# Designing a minibinder against a Nocardia Rrf2 family protein

How can a small helical protein grip a surface that mixes hydrocarbon, exposed backbone and charges of both signs? Nonpolar groups gain from being covered, while polar groups give up water on burial and need new partners in return. This site, on a putative Rrf2 family DNA-binding protein from Nocardia, poses both demands at once.

Target sequence: MQLSPSTDIALRAVMRLAAGDDTGGRVTTGIIARQVGASPRHTSKAIARLVDLGLVEAQRGRMGGLTLTTAGREIRLGTLVRELEGDREIVDCTGEHPCPLIAACRLRRLLAEAKAAFYAELDRYVVADLVSGPAGRLLHLLAQPRVGTGNSQE

Starting binder, 65 residues: DLDNLSKEELQFIYDILEEKNPELFMDLMVMKSKGKASKKEIRAVEKAIAAIDAVMDKLEAKLNQ

The two are predicted to dock like this:
Amino acid sequence: MQLSPSTDIALRAVMRLAAGDDTGGRVTTGIIARQVGASPRHTSKAIARLVDLGLVEAQRGRMGGLTLTTAGREIRLGTLVRELEGDREIVDCTGEHPCPLIAACRLRRLLAEAKAAFYAELDRYVVADLVSGPAGRLLHLLAQPRVGTGNSQE
Amino acid sequence: DLDNLSKEELQFIYDILEEKNPELFMDLMVMKSKGKASKKEIRAVEKAIAAIDAVMDKLEAKLNQ
Repeated sequence: MQLSPSTDIALRAVMRLAAGDDTGGRVTTGIIARQVGASPRHTSKAIARLVDLGLVEAQRGRMGGLTLTTAGREIRLGTLVRELEGDREIVDCTGEHPCPLIAACRLRRLLAEAKAAFYAELDRYVVADLVSGPAGRLLHLLAQPRVGTGNSQE
Repeated sequence: DLDNLSKEELQFIYDILEEKNPELFMDLMVMKSKGKASKKEIRAVEKAIAAIDAVMDKLEAKLNQ
């Protein structure tokens, strides 16, 4: 099972914002896109989705930028992924090409149970749990303006 | 008409739009986060973003041929 590209980018953006919470640096969509390896365009769309969900807020001005809201810091990971992916079944038994097989109905139930277990496991965690390990340390390092020594920006 | 432009010209236009697009999204996100902008102002920015997105999709398709 693979998350959508937009969900993947949104999760990376949330992790980056969480890892940089204590650096005090200004964070823009362009900065996030560069650091998480995503296009500026798709990153902007993903972050706008997070703003619409009340998980990220934006401010104007030289001290402006993107930050996690209290809701963004506290949301359970499974809830976040579910909001981003939507509540679609793993298989499309009733769509444009419905499956006529009786085994598909049993498979549908088993996959629904597996999906529920997936989200239940993720709901044991918040974003802070993801940024406390090696990936979080790398993101925290990248969030610090002095790490790269140069001001090379595209 | 995009078919009349070279790949270099298409890439130049794409680069300009790619630079502008995040600025518009940032404006939109600030408007929504602070709640100070009217619904009319928000819709105007949303329409601009949608138009730019549509053009960028066409440019990407041409550049990847």

All structures and binding outcomes described here come from computation, not from measurement.

The binder's first helix lies across a helix, strands and loops of the target. Binder Pro22, Phe25, Met26, Met29 and Val30 supply packing, Asp27 and Lys32 form salt bridges, and Ser33 hydrogen bonds to the target's backbone. From the binder's second helix, Asp53, Met56, Asp57 and Glu60 gather around target Arg41. Each variant carries one binder mutation and is compared with the incumbent, the best design up to that point.

## M26R

Replacing binder Met26 with arginine is predicted to diminish binding sharply. Methionine, in the first helix, packs against target Gly65 and Leu66, whereas the arginine variant cannot be placed on the target with confidence. A charged group is probably costly to bury against this nonpolar patch. The starting design remains the incumbent.

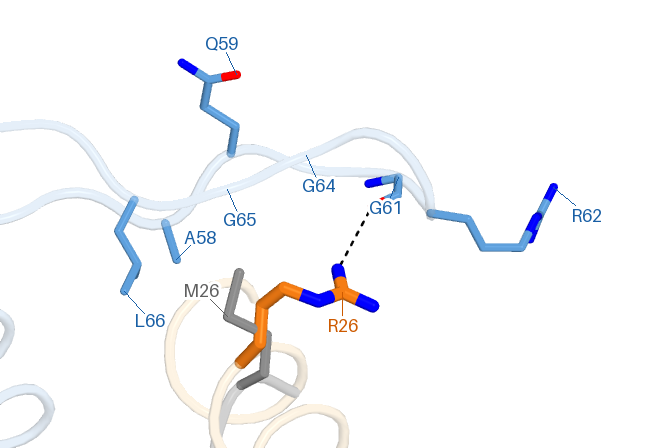
M26R with target Ala58, Gln59, Gly65 and Leu66; in the close-ups, the old side chain is gray, the new one orange and the target's residues blue. These views use one predicted model apiece and draw its polar contacts as dashes; a bond that most other predictions lack is treated as absent in the text.

## M26F

With phenylalanine at the same position, predicted binding is improved. The ring keeps the contact with target Leu66 and reaches Ala58 and Arg60 in place of Gly65. Nearby, binder Met29 trades target Leu66 for Ser44. A broad, rigid, nonpolar side chain seems to cover this patch better than a flexible one. M26F becomes the incumbent.

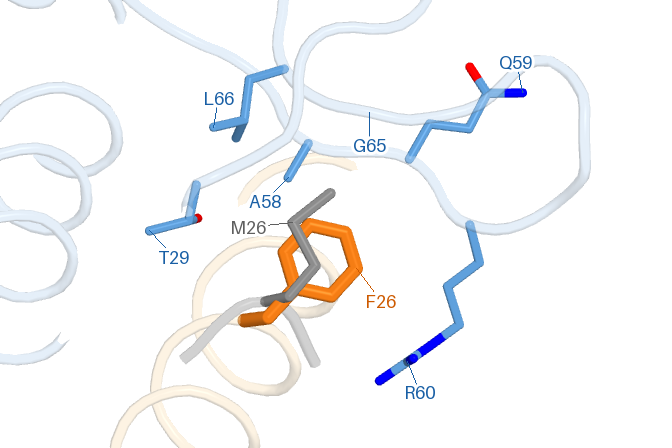
M26F with target Ala58, Arg60, Gly65 and Leu66.

## F26H

Exchanging the new Phe26 for histidine reduces predicted binding greatly. The packing on target Ala58, Arg60 and Leu66 gives way to an uncertain binding mode. Histidine is aromatic too, but its ring is smaller and its nitrogens need hydrogen-bond partners. Taken together, the residues tried here suggest that nonpolar character matters more than simply having a ring. Phe26 stays.

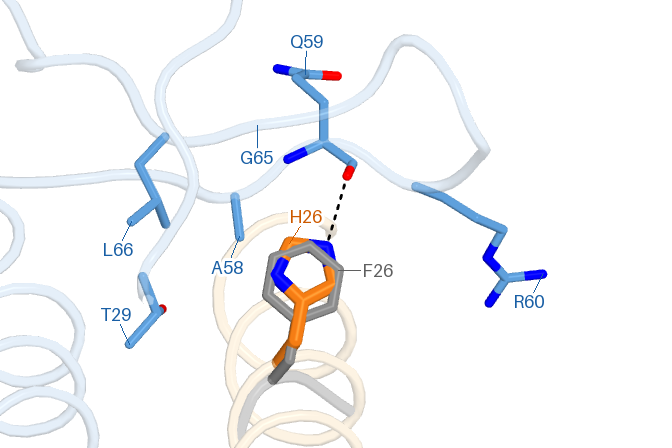
F26H with target Ala58, Arg60 and Leu66.

## M56D

The variant with aspartate for Met56, in the binder's second helix, is predicted to bind more weakly. Aspartate still packs on target Arg41 and adds a salt bridge to it, while binder Glu18 and Asn21 also engage that arginine. However, binder Asp53 loses its backbone hydrogen bond to Arg41. Another acid may crowd an already acidic cluster, so an added salt bridge need not be a net gain. Met56 is retained.

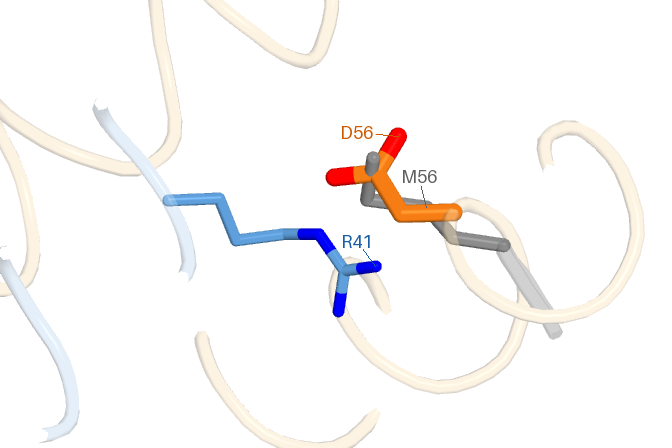
M56D with target Arg41.

## S33T

Threonine in place of binder Ser33 leaves predicted binding essentially unchanged. Serine, in the first helix, packs on target Glu57 and Ala58 and hydrogen bonds to the Ala58 backbone. Threonine keeps that bond and the Glu57 contact, though it loses the packing on Ala58. The shared hydroxyl probably makes the swap tolerable, but the incumbent keeps serine.

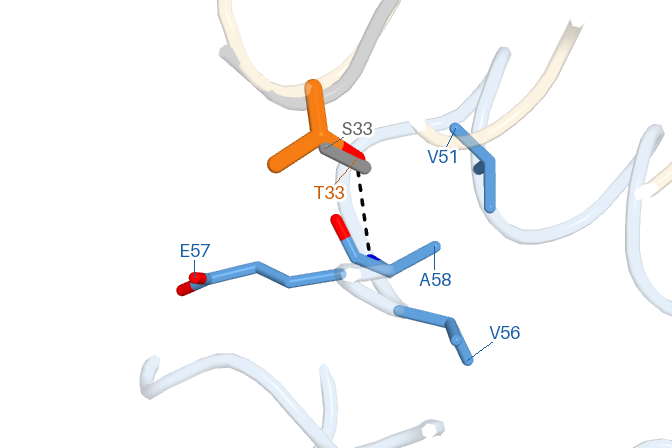
S33T with target Val56, Glu57 and Ala58.

## S33H

Histidine at binder position 33 is predicted to diminish binding severely. Where serine sits snugly against the target strand at Glu57 and Ala58, this variant has no reliably modelled arrangement. Histidine can form hydrogen bonds, but its ring is probably too bulky to make the one that serine makes. The mutation is discarded.

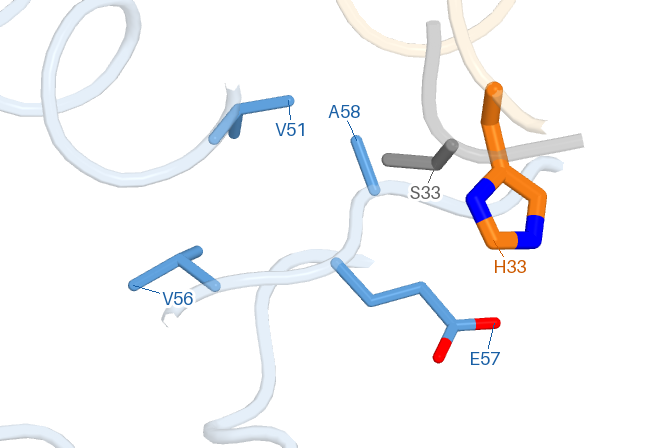
S33H with target Val51, Glu57 and Ala58.

## M29Q

When binder Met29 becomes glutamine, predicted binding falls steeply. Methionine reaches from the first helix to Ser44, Ile47, Ala48 and Val51, a largely nonpolar face of the target helix. With glutamine, the binder's position is no longer well defined. The side chains are similar in length, so the likely cause is the burial of a polar amide without partners. Met29 stays.

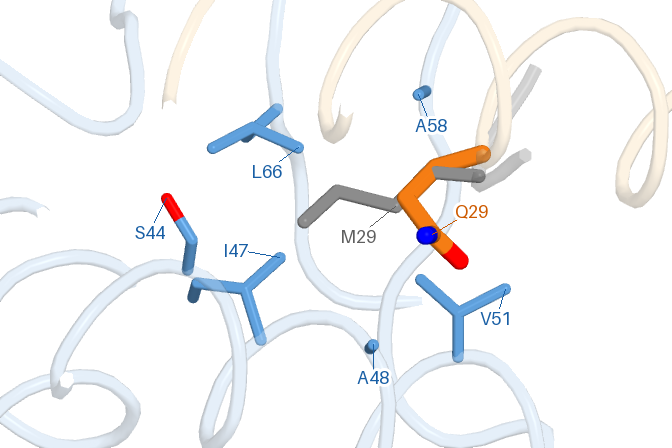
M29Q with target Ser44, Ile47, Ala48 and Val51.

## N21Y

Changing Asn21 in the binder's first helix to tyrosine is predicted to weaken binding. Asparagine only grazes target Arg41, while tyrosine packs on Arg41, Ser44 and Lys45. At the same time, binder Met29 loses contact with Ser44. The large ring may disturb the seating of its neighbors, although the contacts alone do not settle the cause. The incumbent keeps Asn21.

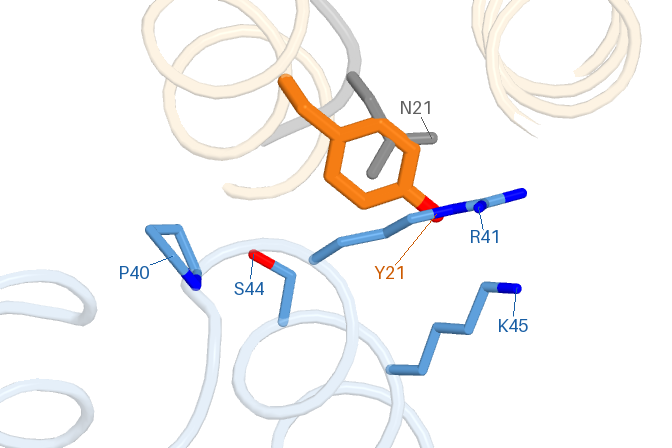
N21Y with target Arg41, Ser44 and Lys45.

## K32N

Asparagine at binder position 32 gives reduced predicted binding. Lys32, in the first helix, both packs against target Asp52 and forms a salt bridge with it. The shorter, neutral asparagine does neither and merely brushes Val51. Reach and positive charge both appear useful here, though this mutation cannot separate them. Lysine is kept.

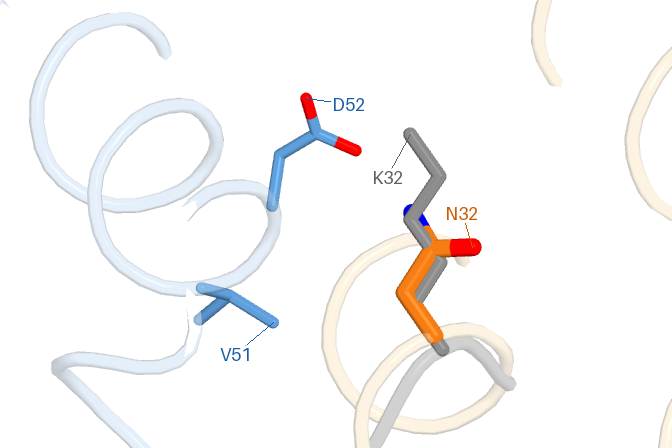
K32N with target Val51 and Asp52.

## D27Q

Predicted binding is about the same when binder Asp27 becomes glutamine. The salt bridge from the first helix to target Arg60 disappears, leaving only a marginal contact. This pair seems to contribute little, perhaps because water solvates the separate charges about as well as they stabilize each other. The incumbent stands.

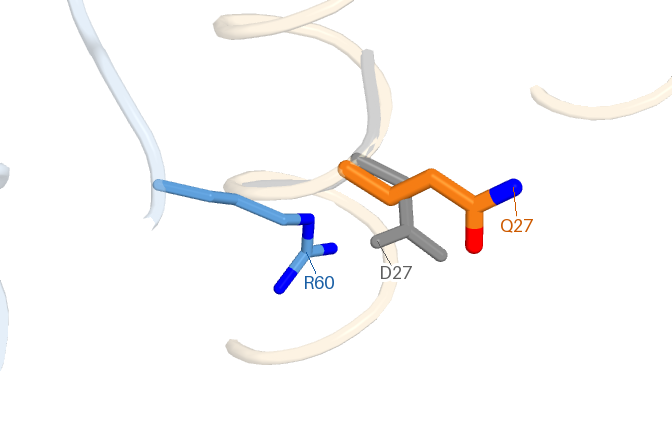
D27Q with target Arg60.

## D53Q

Substituting glutamine for Asp53, in the binder's second helix, is predicted to diminish binding. Aspartate forms salt bridges with target Arg41 and Lys45, as well as a backbone hydrogen bond to Arg41. Glutamine keeps the backbone bond, packs on Arg41 and hydrogen bonds to it, but the salt bridges are gone. Binder Ser33 also loses its packing on target Ala58. Lost charge is a plausible cause, though the side chain has also grown longer. Asp53 stays.

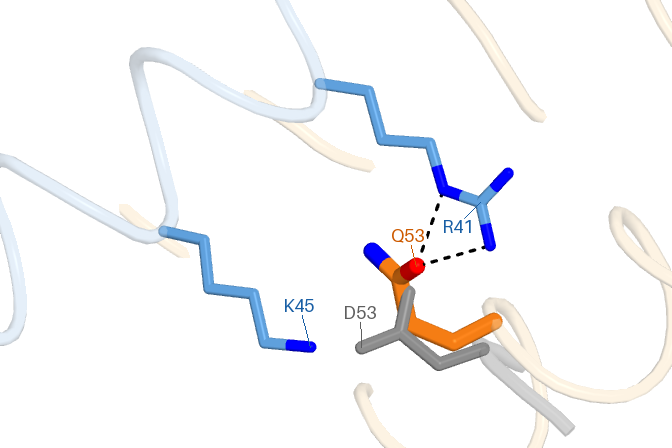
D53Q with target Arg41 and Lys45.

## D53N

With asparagine at position 53, the binder is likewise predicted to bind more weakly. Hydrogen bonding to target Arg41 persists, and binder Met29 gains a contact with target Thr29, but the salt bridges again vanish. Since asparagine nearly matches aspartate in shape, this comparison points more directly to the value of negative charge beside target Arg41 and Lys45. Aspartate is retained.

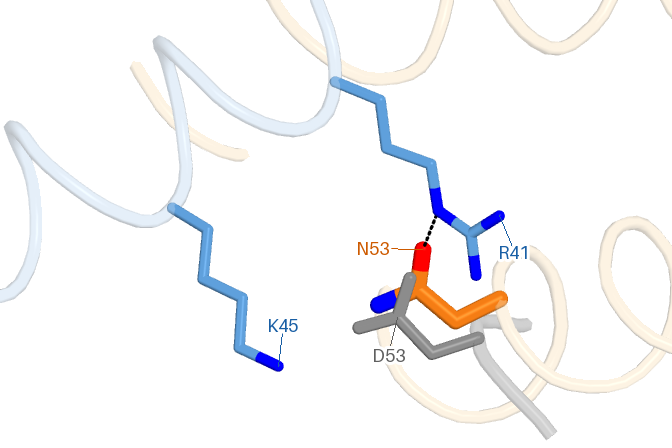
D53N with target Arg41 and Lys45.

## D27E

Lengthening binder Asp27 to glutamate makes no appreciable difference to predicted binding. Although the charge is preserved, the salt bridge to target Arg60 is not, and the new side chain scarcely reaches that residue. This agrees with D27Q in suggesting that the bridge is dispensable. Asp27 remains in the incumbent.

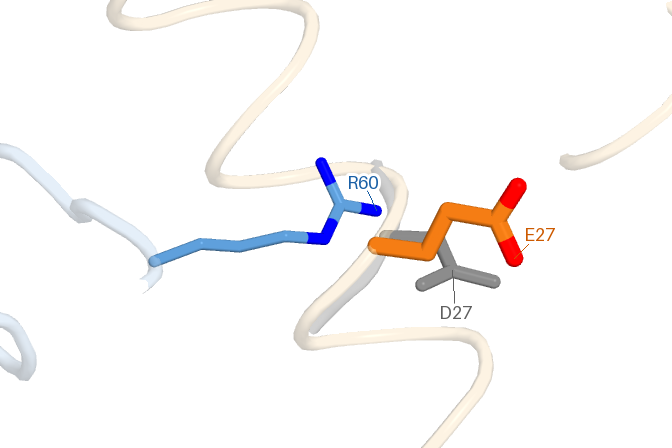
D27E with target Arg60.

## S33I

The variant with isoleucine for binder Ser33 is predicted to bind far more weakly. No dependable complex emerges to compare with serine's contacts at target Glu57 and Ala58. Branching alone is an unlikely explanation, because threonine is also branched and is tolerated. More probably, isoleucine adds too much bulk while leaving the Ala58 backbone without its hydroxyl partner. Serine stays.

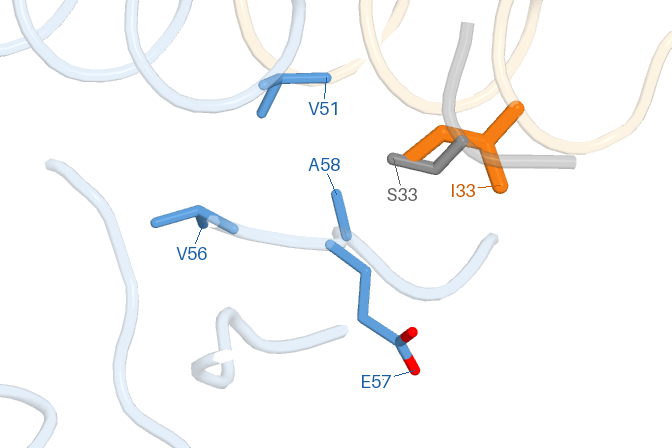
S33I with target Val51, Glu57 and Ala58.

## S33K

Lysine at binder position 33 brings a large reduction in predicted binding. It packs on target Glu57 and forms a salt bridge with it, but gives up both the packing and the backbone hydrogen bond at Ala58. Binder Met29 also shifts, gaining target Ala58 and losing Ser44. The new charge pair apparently cannot replace the close fit of a small hydroxyl side chain. The mutation is not kept.

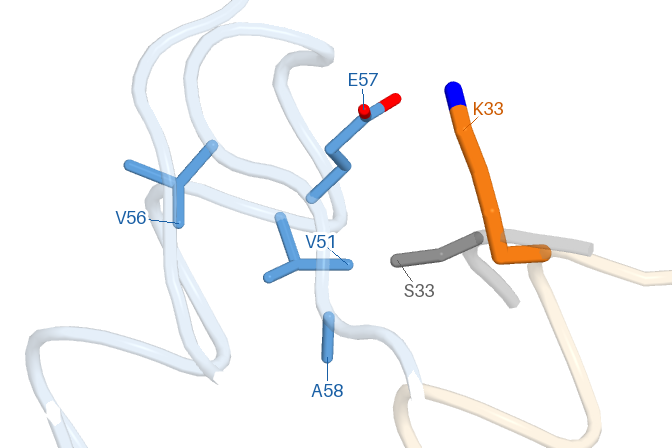
S33K with target Glu57 and Ala58.

## P22V

Replacing Pro22 in the binder's first helix with valine is predicted to boost binding substantially. Proline packs on target Pro40, and valine keeps that contact while adding target Thr29. Binder Glu18 now packs on target Pro40 and Arg41 and hydrogen bonds to the Arg41 backbone. Valine also restores the backbone NH that proline lacks, which may let the helix settle more favorably. Better packing and altered backbone geometry could both contribute. This variant, carrying Val22 and Phe26, becomes the incumbent.

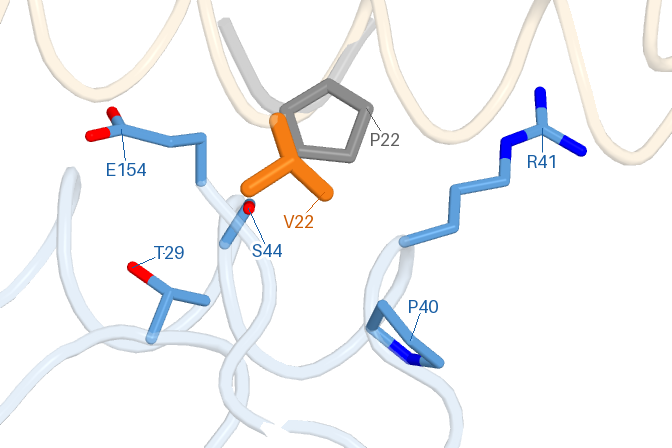
P22V with target Thr29, Pro40 and Arg41.

## S33T alongside Val22

On the new incumbent, threonine for binder Ser33 again leaves predicted binding about level. As before, it keeps the Glu57 contact and the hydrogen bond to the target's Ala58 backbone, while losing the packing on Ala58. This time binder Phe26 also touches target Gln59, without evident benefit. The tolerance for threonine holds in both backgrounds, and Ser33 is retained.

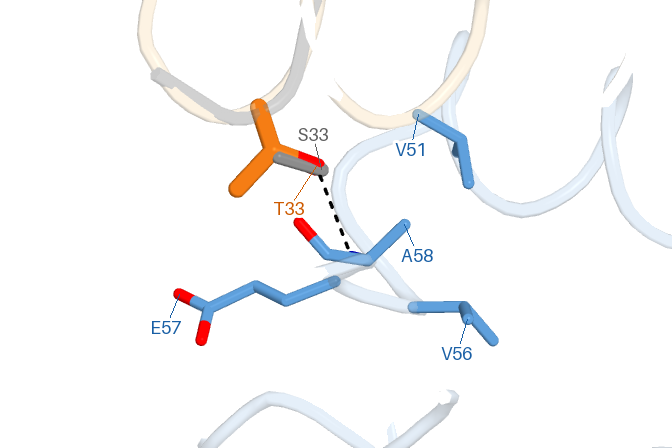
S33T in the Val22 background, with target Val56, Glu57 and Ala58.

## M56L

Leucine in place of binder Met56 has little effect on predicted binding. Both side chains pack on target Arg41. Set beside M56D, this suggests that the position suits a nonpolar residue, with no particular need for methionine's sulfur or flexibility. The incumbent keeps Met56.

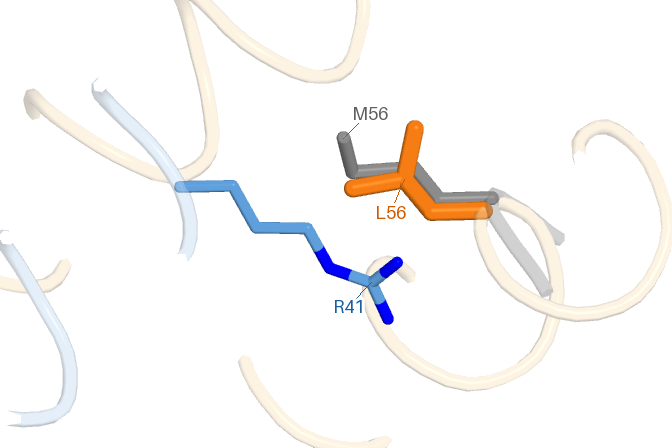
M56L with target Arg41.

## D3E

Predicted binding is effectively unchanged when binder Asp3 becomes glutamate. The position lies in a loop near the binder's N-terminus, and neither residue makes a persistent contact with the target. A conservative change away from the interface is expected to matter little, and it is not carried forward.

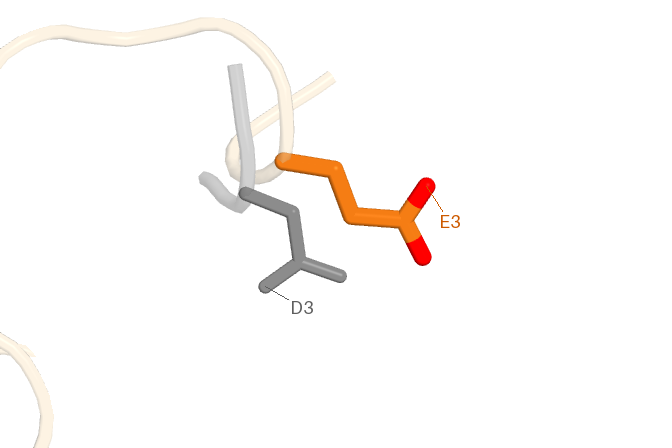
D3E, with no target residue close enough to be drawn.

## The resulting design

The best design overall combines M26F and P22V. It is predicted to bind much more tightly than the starting design, and its interface is modelled with confidence.

Final sequence: DLDNLSKEELQFIYDILEEKNVELFFDLMVMKSKGKASKKEIRAVEKAIAAIDAVMDKLEAKLNQ

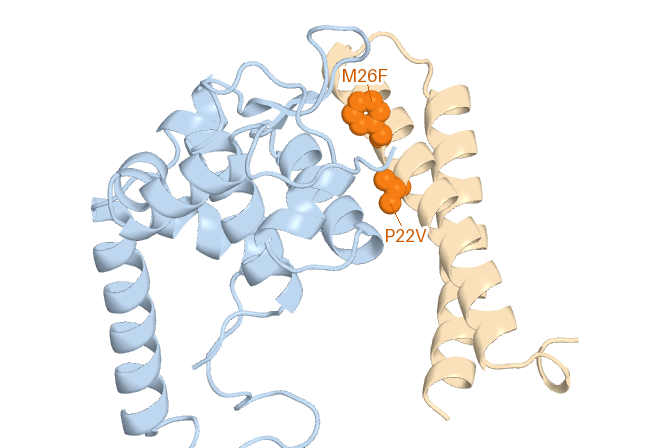
The whole final complex, with the target in pale blue, the binder in pale orange and the side chains that differ from the start as orange spheres.

## What this target wants from a binder

The predictions favor a nonpolar face on the binder's first helix. Valine is preferred to proline at position 22, against target Thr29 and Pro40. Phenylalanine is the best residue tried at 26, where in the final model it covers target Ala58, Arg60, Gly65 and Leu66. Methionine suits position 29, against target Ser44, Ile47, Ala48 and Val51. Binder Phe25 and Val30 extend this face, although neither is tested by mutation.

Around that core, the predictions favor specific polar partners. Binder position 33 calls for serine or threonine to bond with the target's Ala58 backbone, position 32 for lysine opposite target Asp52, and position 53 for aspartate between target Arg41 and Lys45. Binder Glu18, Asp57 and Glu60 also engage Arg41, but their individual worth is untested. Methionine or leucine serves at binder position 56, while positions 3 and 27 tolerate the changes tried.

The predictions disfavor polar or charged residues at binder positions 26 and 29, larger residues without a hydroxyl at 33, neutral amides at 32 and 53, tyrosine at 21 and an extra acid at 56. An added contact or salt bridge is no guarantee of tighter predicted binding, especially when it displaces interactions already in place.